Student: The target is a bacterial DUF4402 domain-containing protein: MKNYLFILFFSLIGFSLFAQNSASVTVNSRATVIDPIKIDKTVDLDFGNVISAYNPGQVILSPDGSRVAYGVQISNSIPGTVNPAEAVVTHGNNNYSISLPEQFTLYNQENPTQVLVIDQFIIQPQEGNVIDIIKIGGTLNLEANQTSGFYTNSSGFNVTVSYN

The starting design is a 65-residue minibinder: MKLLEIIQLNEKYEVAIYKEKKGYAVALEEDGEGRKQIWYFKGPYSEENVEEFIKKVKESKGIED

Folding the sequences together gives this model.
Amino acid sequence: MKNYLFILFFSLIGFSLFAQNSASVTVNSRATVIDPIKIDKTVDLDFGNVISAYNPGQVILSPDGSRVAYGVQISNSIPGTVNPAEAVVTHGNNNYSISLPEQFTLYNQENPTQVLVIDQFIIQPQEGNVIDIIKIGGTLNLEANQTSGFYTNSSGFNVTVSYN
Amino acid sequence: MKLLEIIQLNEKYEVAIYKEKKGYAVALEEDGEGRKQIWYFKGPYSEENVEEFIKKVKESKGIED
């Protein structure tokens, strides 16, 4: 029997050994875990001292800390404490949103039937990589002959953040 | 903060969009009364986010489509 006859036979067996009855593929997987969004208030919103008048009026406090008064007066000699609100958002370099209320009411500490309304909130973000500093201004509305005193609200207004 | 766009909702209300460095603010403005609501969005401009804001303020103010 010739040797190439055995070689041909083994070649045919070899081809049968390479035939596949199954197939496979590798599939990768990934997951990314991110930190929860966080907001921390660092500075309360404070309009300082306002001098009432016999007409209704407004004090606009900008996020840069400047004030403008209409119909009422503010004094350079007795300004009080003037601060835009400030908060820190920890966002981990993710997209997010901030919402503010339409308005917020302050109550006279000695006579709670007397109120001041804050509205026209404005946001100025100072954006960083993983944290943002958010400054918040607004408009304080006074009635004619607004009752003097200290106006506050122990509940505070909500600044709400969320991942989109 | 720089005004990018105004979307008129009706004779009384409009939505103003302001550019920020890495985001944008969306505000409801009322003629004769000023700004009534403001949201800030960090990230690229999204029509979906603006449409969501518009939907919410329309419901809040009773504005018809």
């Amino acid at each position: 029997m010739k040797n190439y006859l055995f070689i041909l036979f083994f070649s045919l067996i070899g081809f049968s050994l390479f035939a596949q009855n199954s197939a496979s593929v590798t599939v990768n997987s990934r997951a990314t875990v991110i930190d929860p969004i966080k907001i921390d208030k660092t500075v309360d919103l404070d309009f300082g001292n306002v001098i009432s008048a016999y007409n209704p009026g407004q004090v606009i406090l900008s996020p840069d800390g400047s004030r403008v008064a209409y119909g009422v007066q503010i004094s350079n000699s007795i300004p009080g404490t003037v601060n835009p609100a400030e908060a820190v958002v920890t966002h981990g370099n993710n997209n997010y949103s901030i919402s503010l209320p339409e308005q917020f009411t302050l109550y006279n500490q000695e006579n709670p039937t007397q109120v001041l309304v804050i509205d026209q909130f404005i946001i100025q973000p100072q954006e960083g990589n993983v944290i943002d500093i958010i400054k918040i201004g607004g408009t304080l509305n006074l009635e004619a002959n607004q009752t003097s005193g200290f106006y506050t609200n122990s509940s505070g207004f909500n600044v709400t953040v969320s991942y989109n | 903060m720089k005004l990018l766009e105004i979307i008129q909702l009706n004779e009384k209300y409009e939505v103003a969009i302001y550019k920020e460095k890495k985001g944008y603010a969306v505000a409801l403005e009322e003629d004769g009364e000023g700004r009534k609501q403001i949201w800030y969005f960090k990230g690229p401009y999204s029509e979906e986010n603006v449409e969501e804001f518009i939907k919410k303020v329309k419901e809040s103010k009773g504005i018809e489509d």

How does it sit?

Tutor: All structures and binding outcomes here are computational estimates, not measurements. The binder's fourth strand lies along the target's strand from Y96 to L100. Binder I38 and Y40 meet a hydrophobic patch that includes target I98, L100 and I123, while binder K42 and K61 form salt bridges with target D132 and E102.

Student: What about the binder swaps I38->V/K42->I? I38 rests on target L100 and I123, and K42 touches target H91, Y96, G128 and D132.

Tutor: This variant is expected to reduce affinity sharply, and has no reliable pose. Valine offers less hydrophobic surface and isoleucine cannot form a salt bridge, so either may be responsible.

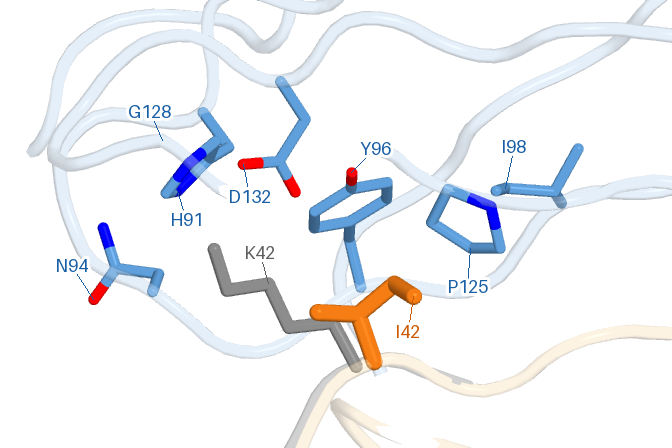
K42->I near target H91, Y96 and D132, with the old side chain gray, the new one orange and target residues blue. Here and below, any dashes link polar atoms that lie close in one sampled model; the text follows the consensus of the predictions, so the two can differ.

Student: And Y40->A/K42->T? Y40 lies against target Y96, I98, I123 and P125, and hydrogen-bonds to E127.

Tutor: Affinity is expected to fall, and the placement is uncertain. Losing both a well-packed ring and a positive charge probably costs too much.

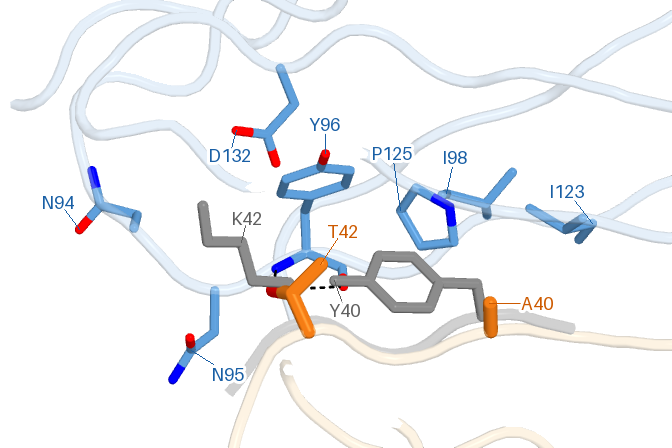
Y40->A/K42->T near target Y96, I98, P125 and D132.

Student: How about I38->D/N49->I? Unlike I38, the helix residue N49 only grazes the target, at N164.

Tutor: That is expected to reduce affinity, with no dependable pose. Aspartate probably suits the hydrophobic patch poorly, though the swaps are not separated.

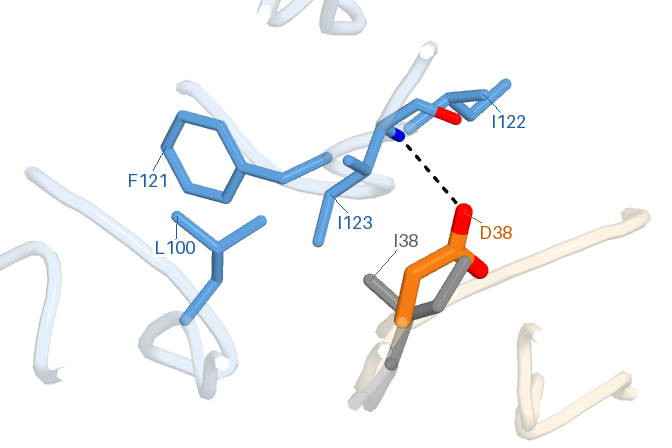
I38->D near target L100, I122 and I123.

Student: W39->Y/F41->M/N49->H? W39 touches target S99, and F41 touches target S97.

Tutor: Weaker binding is expected. Y39 hydrogen-bonds to target S97 and H49 meets target N164, but M41 hardly reaches the surface. The new contacts may not compensate for giving up larger aromatic side chains.

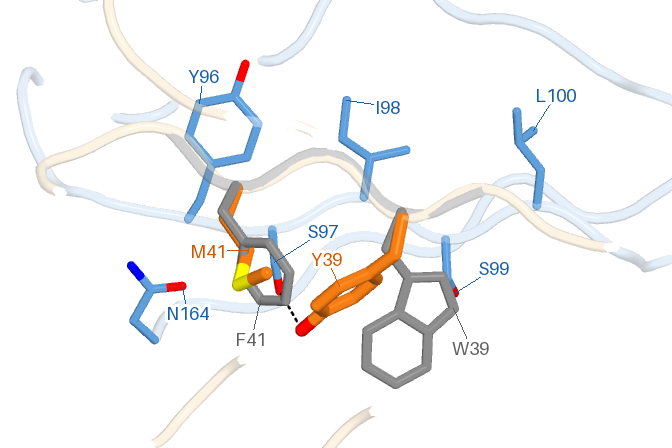
W39->Y/F41->M near target S97, S99 and N164.

Student: E30->Y/E33->R? E30 has no lasting contact, and E33 just brushes target Q120.

Tutor: This pair is expected to enhance affinity and becomes the current lead. In a shifted pose, Y30 lies against target E102 and Q120 and hydrogen-bonds to their backbones. R33 reaches target I60 and bonds to Q120 and T139. Removing negative charge near this acidic surface may also help.

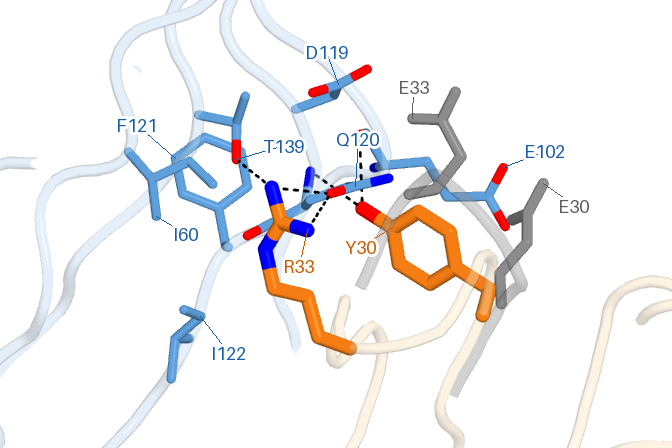
E30->Y/E33->R near target I60, E102, Q120 and T139, with the old binder overlaid on the new pose.

Student: From there, E20->V/R33->H? E20 now sits against the like-charged target E127, and R33 has those new contacts.

Tutor: A large drop in affinity is expected, with no credible pose. Histidine may be too short to replace arginine, though valine could share the blame.

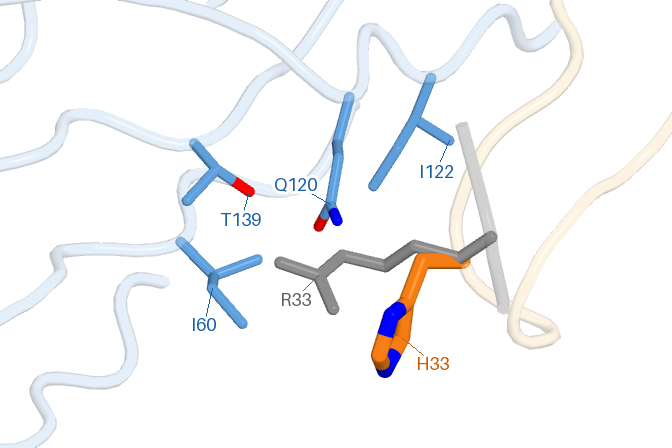
R33->H near target I60, Q120 and T139.

Student: E20->N/K42->Q? In this lead, K42 lies among target H91, N93, N94 and Y96, still paired with D132.

Tutor: It is expected to reduce affinity greatly, and the binder cannot be placed reliably. Relieving repulsion at position 20 may not offset the missing charge at 42.

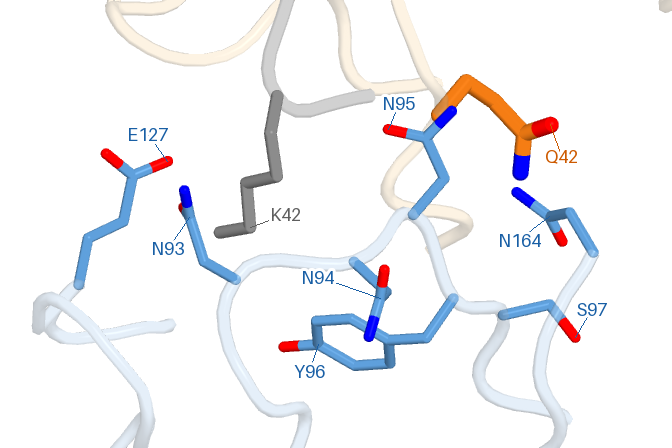
K42->Q near target N93, N94 and Y96, with the variant overlaid on the earlier pose.

Student: D31->W/R33->L? D31's backbone hydrogen-bonds to target Q120, as does R33.

Tutor: Much weaker binding is expected, again without a trustworthy pose. Leucine cannot make arginine's side-chain hydrogen bonds, and tryptophan might disturb the loop.

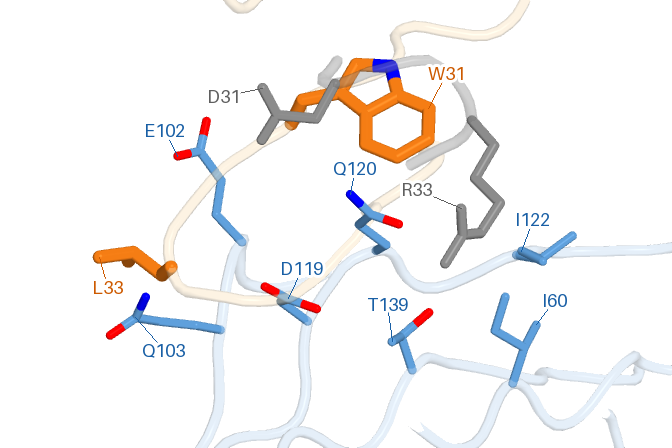
D31->W/R33->L near target I60, Q120 and T139, with the variant overlaid on the earlier pose.

Student: E20->F/K42->R, replacing the residues beside target E127 and D132?

Tutor: These swaps are expected to enhance affinity, giving a new lead. The pose moves, and F20 settles on target P125. R42 keeps the D132 salt bridge and hydrogen-bonds to target H91 and the G128 backbone. Shedding a repulsive charge while preserving an attractive one plausibly explains the gain.

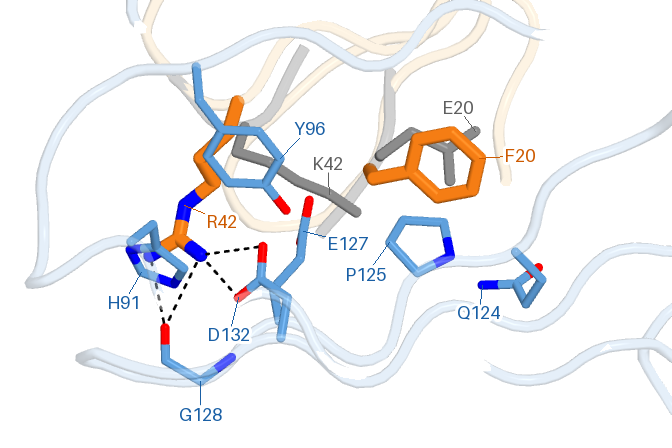
E20->F/K42->R near target H91, P125 and D132, with the old binder overlaid on the new pose.

Student: F20->L/F41->K? Those rings rest on target P125 and S97, respectively.

Tutor: Affinity is expected to fall steeply. L20 moves to target E127, K41 reaches target N95 and N164, and binder R35 loses its bonds to the target backbone. Lost aromatic packing may have loosened the fit.

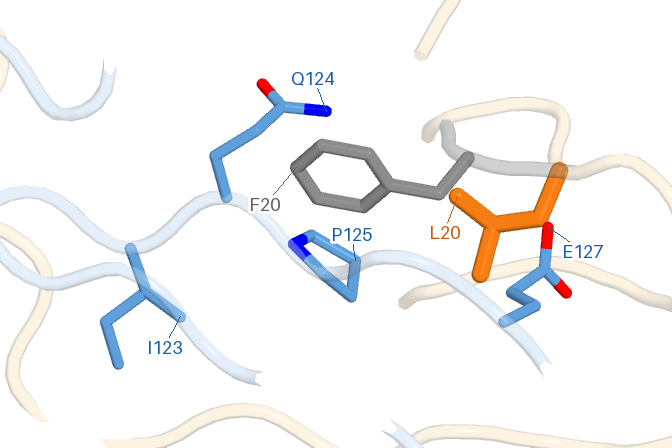
F20->L near target P125 and E127.

Student: I38->E/P44->A? I38 now contacts target I122 and I123, while P44 skims target N95.

Tutor: That is expected to reduce affinity severely, leaving the pose unresolved. As with aspartate, a charge against hydrophobic residues is the likelier problem.

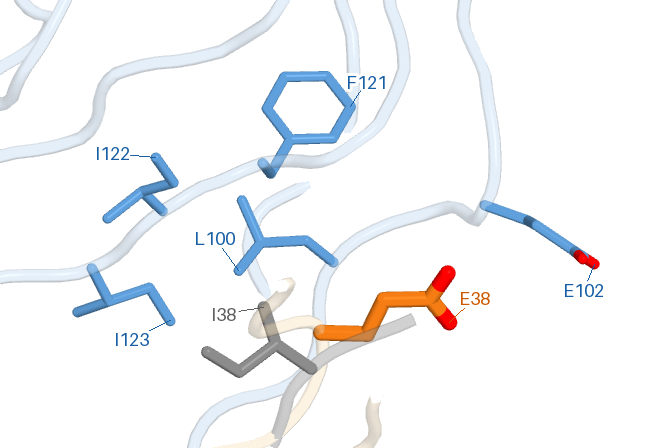
I38->E near target L100, I122 and I123.

Student: F20->R/K22->R/R35->Q? F20 covers target P125, and K22 touches target E127 and N129. R35 bonds to the backbone of target Q120 and F121.

Tutor: Stronger binding is expected, so this becomes the current lead. With another shift in pose, R20 lies on target E127 and forms a salt bridge with D132, while R22 hydrogen-bonds to target N93 and N129. Q35 pairs backbones with target F121 and bonds to the I123 backbone. The arginines seem to complement this acidic, polar region, but no swap can take sole credit.

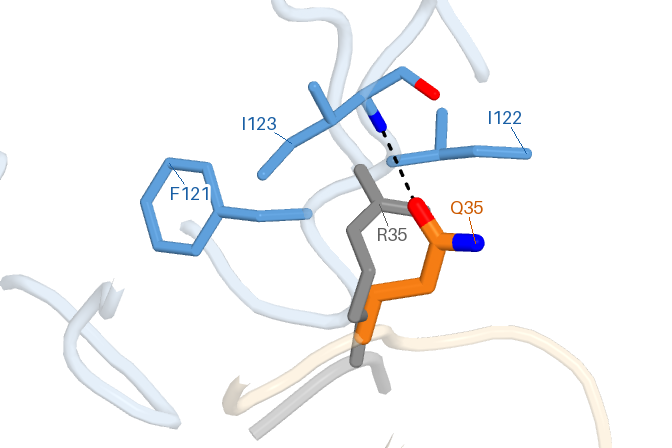
R35->Q near target F121, I122 and I123, with the old binder overlaid on the new pose.

Student: What if R20->F/R22->K replaces those arginines, which hold target D132, N93 and N129?

Tutor: A large loss of affinity is expected. F20 returns to target P125, and K22 to target E127 and N129. The R20 salt bridge is gone, and Q35 alone apparently cannot sustain the gain.

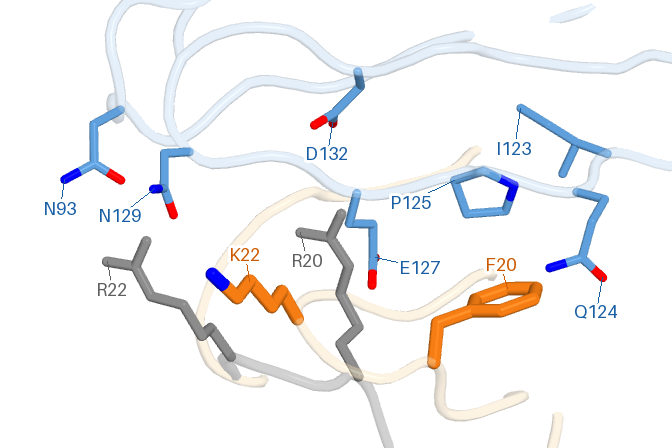
R20->F/R22->K near target N93, P125, N129 and D132.

Student: R22->K/Q35->R? R22 bonds to the target's asparagines, and Q35 to its backbone beside I122.

Tutor: This is expected to reduce affinity substantially. K22 only grazes target E127. R35 keeps the backbone bonds but no longer rests on target I122, so the contacts explain only part of the drop.

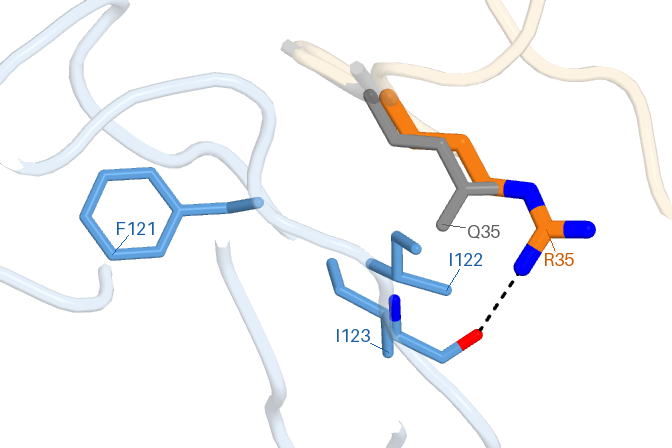
Q35->R near target F121, I122 and I123.

Student: R22->K/I38->M? Here I38 pairs backbones with target I98 and touches I123.

Tutor: Affinity is expected to stay about the same, and the lead stands. K22 makes little contact, and M38 keeps the backbone pairing but leaves target I123. Lysine seems tolerable here, which casts suspicion on Q35->R in the previous variant.

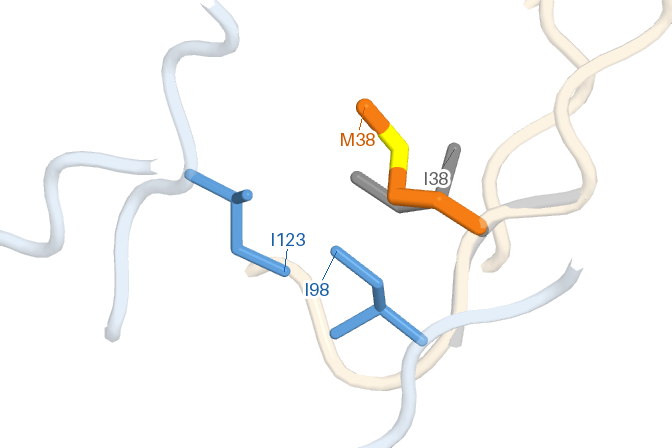
I38->M near target I98 and I123.

Student: R20->F/Q35->R, changing the partners of target D132 and F121?

Tutor: Binding is expected to weaken greatly. F20 lies on target P125 and E127 without a salt bridge, and R35 again misses target I122. Keeping R22 appears insufficient.

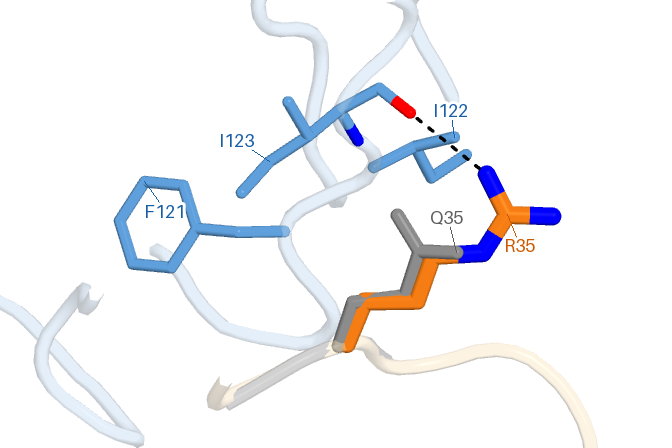
Q35->R beside target F121, I122 and I123.

Student: R20->F/I38->M, at the contacts with target D132 and I123?

Tutor: It is expected to reduce affinity. F20 again covers target P125 and E127, and M38 retains its backbone pairing. Since methionine was tolerated before, losing R20 is the likelier cause.

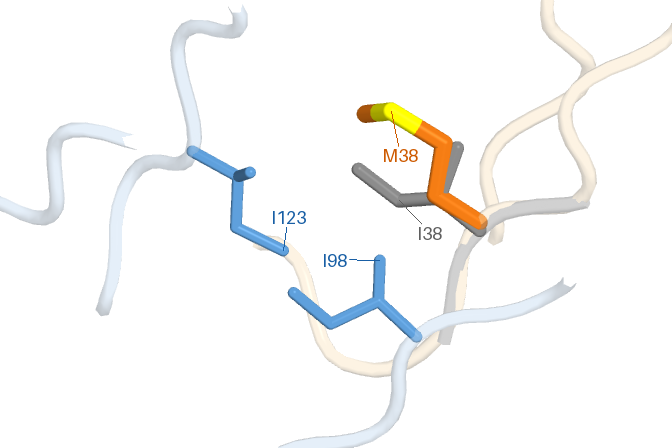
I38->M beside target I98 and I123.

Student: M1->F/R20->F/R22->P? M1 touches target P125, and the arginines make their polar contacts.

Tutor: A steep decline in affinity is expected. F1 and F20 both meet target P125, while P22 has no persistent contact. Hydrophobic packing apparently cannot replace the lost salt bridge and hydrogen bonds.

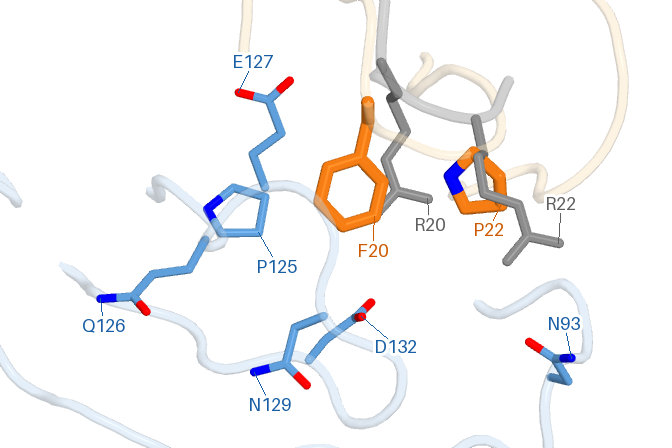
R20->F/R22->P near target N93, P125, N129 and D132.

Student: Which design comes out best?

Tutor: The one carrying E20->R/K22->R/E30->Y/E33->R/R35->Q/K42->R. It has a confidently modelled interface and is expected to bind far more strongly than the starting design.

Its sequence is: MKLLEIIQLNEKYEVAIYKRKRGYAVALEYDGRGQKQIWYFRGPYSEENVEEFIKKVKESKGIED

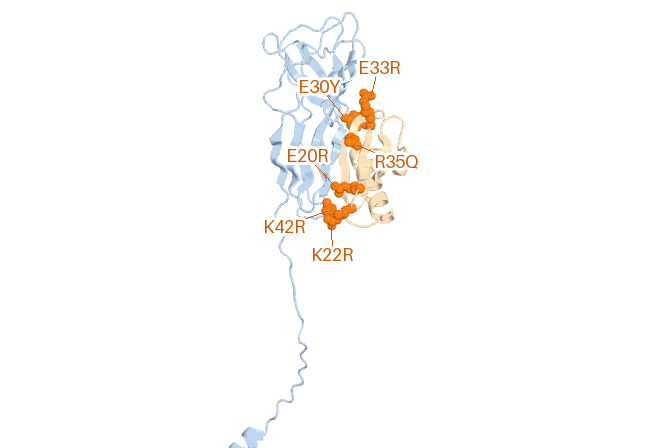
The final complex, with the target pale blue, the binder pale orange and side chains that differ from the start as orange spheres.

Student: So what does this target want from a binder?

Tutor: The predictions favor a strand whose backbone pairs with target Y96, I98 and L100. It carries isoleucine or methionine at binder position 38, aromatics at 39 to 41, and glutamine at 35 beside target F121 to I123.

At one end, they favor arginine at binder 20 for target D132, and long, positive side chains at 22 and 42 near target N93 and N129. At the other, binder Y30 and R33 engage target Q120, while binder K12 and K61 pair with target E102.

They argue against acids at 38, uncharged residues at 42, shorter replacements for R33 and, in the final pose, phenylalanine at 20 or arginine at 35. Because the swaps came in groups, each single-position preference remains an inference.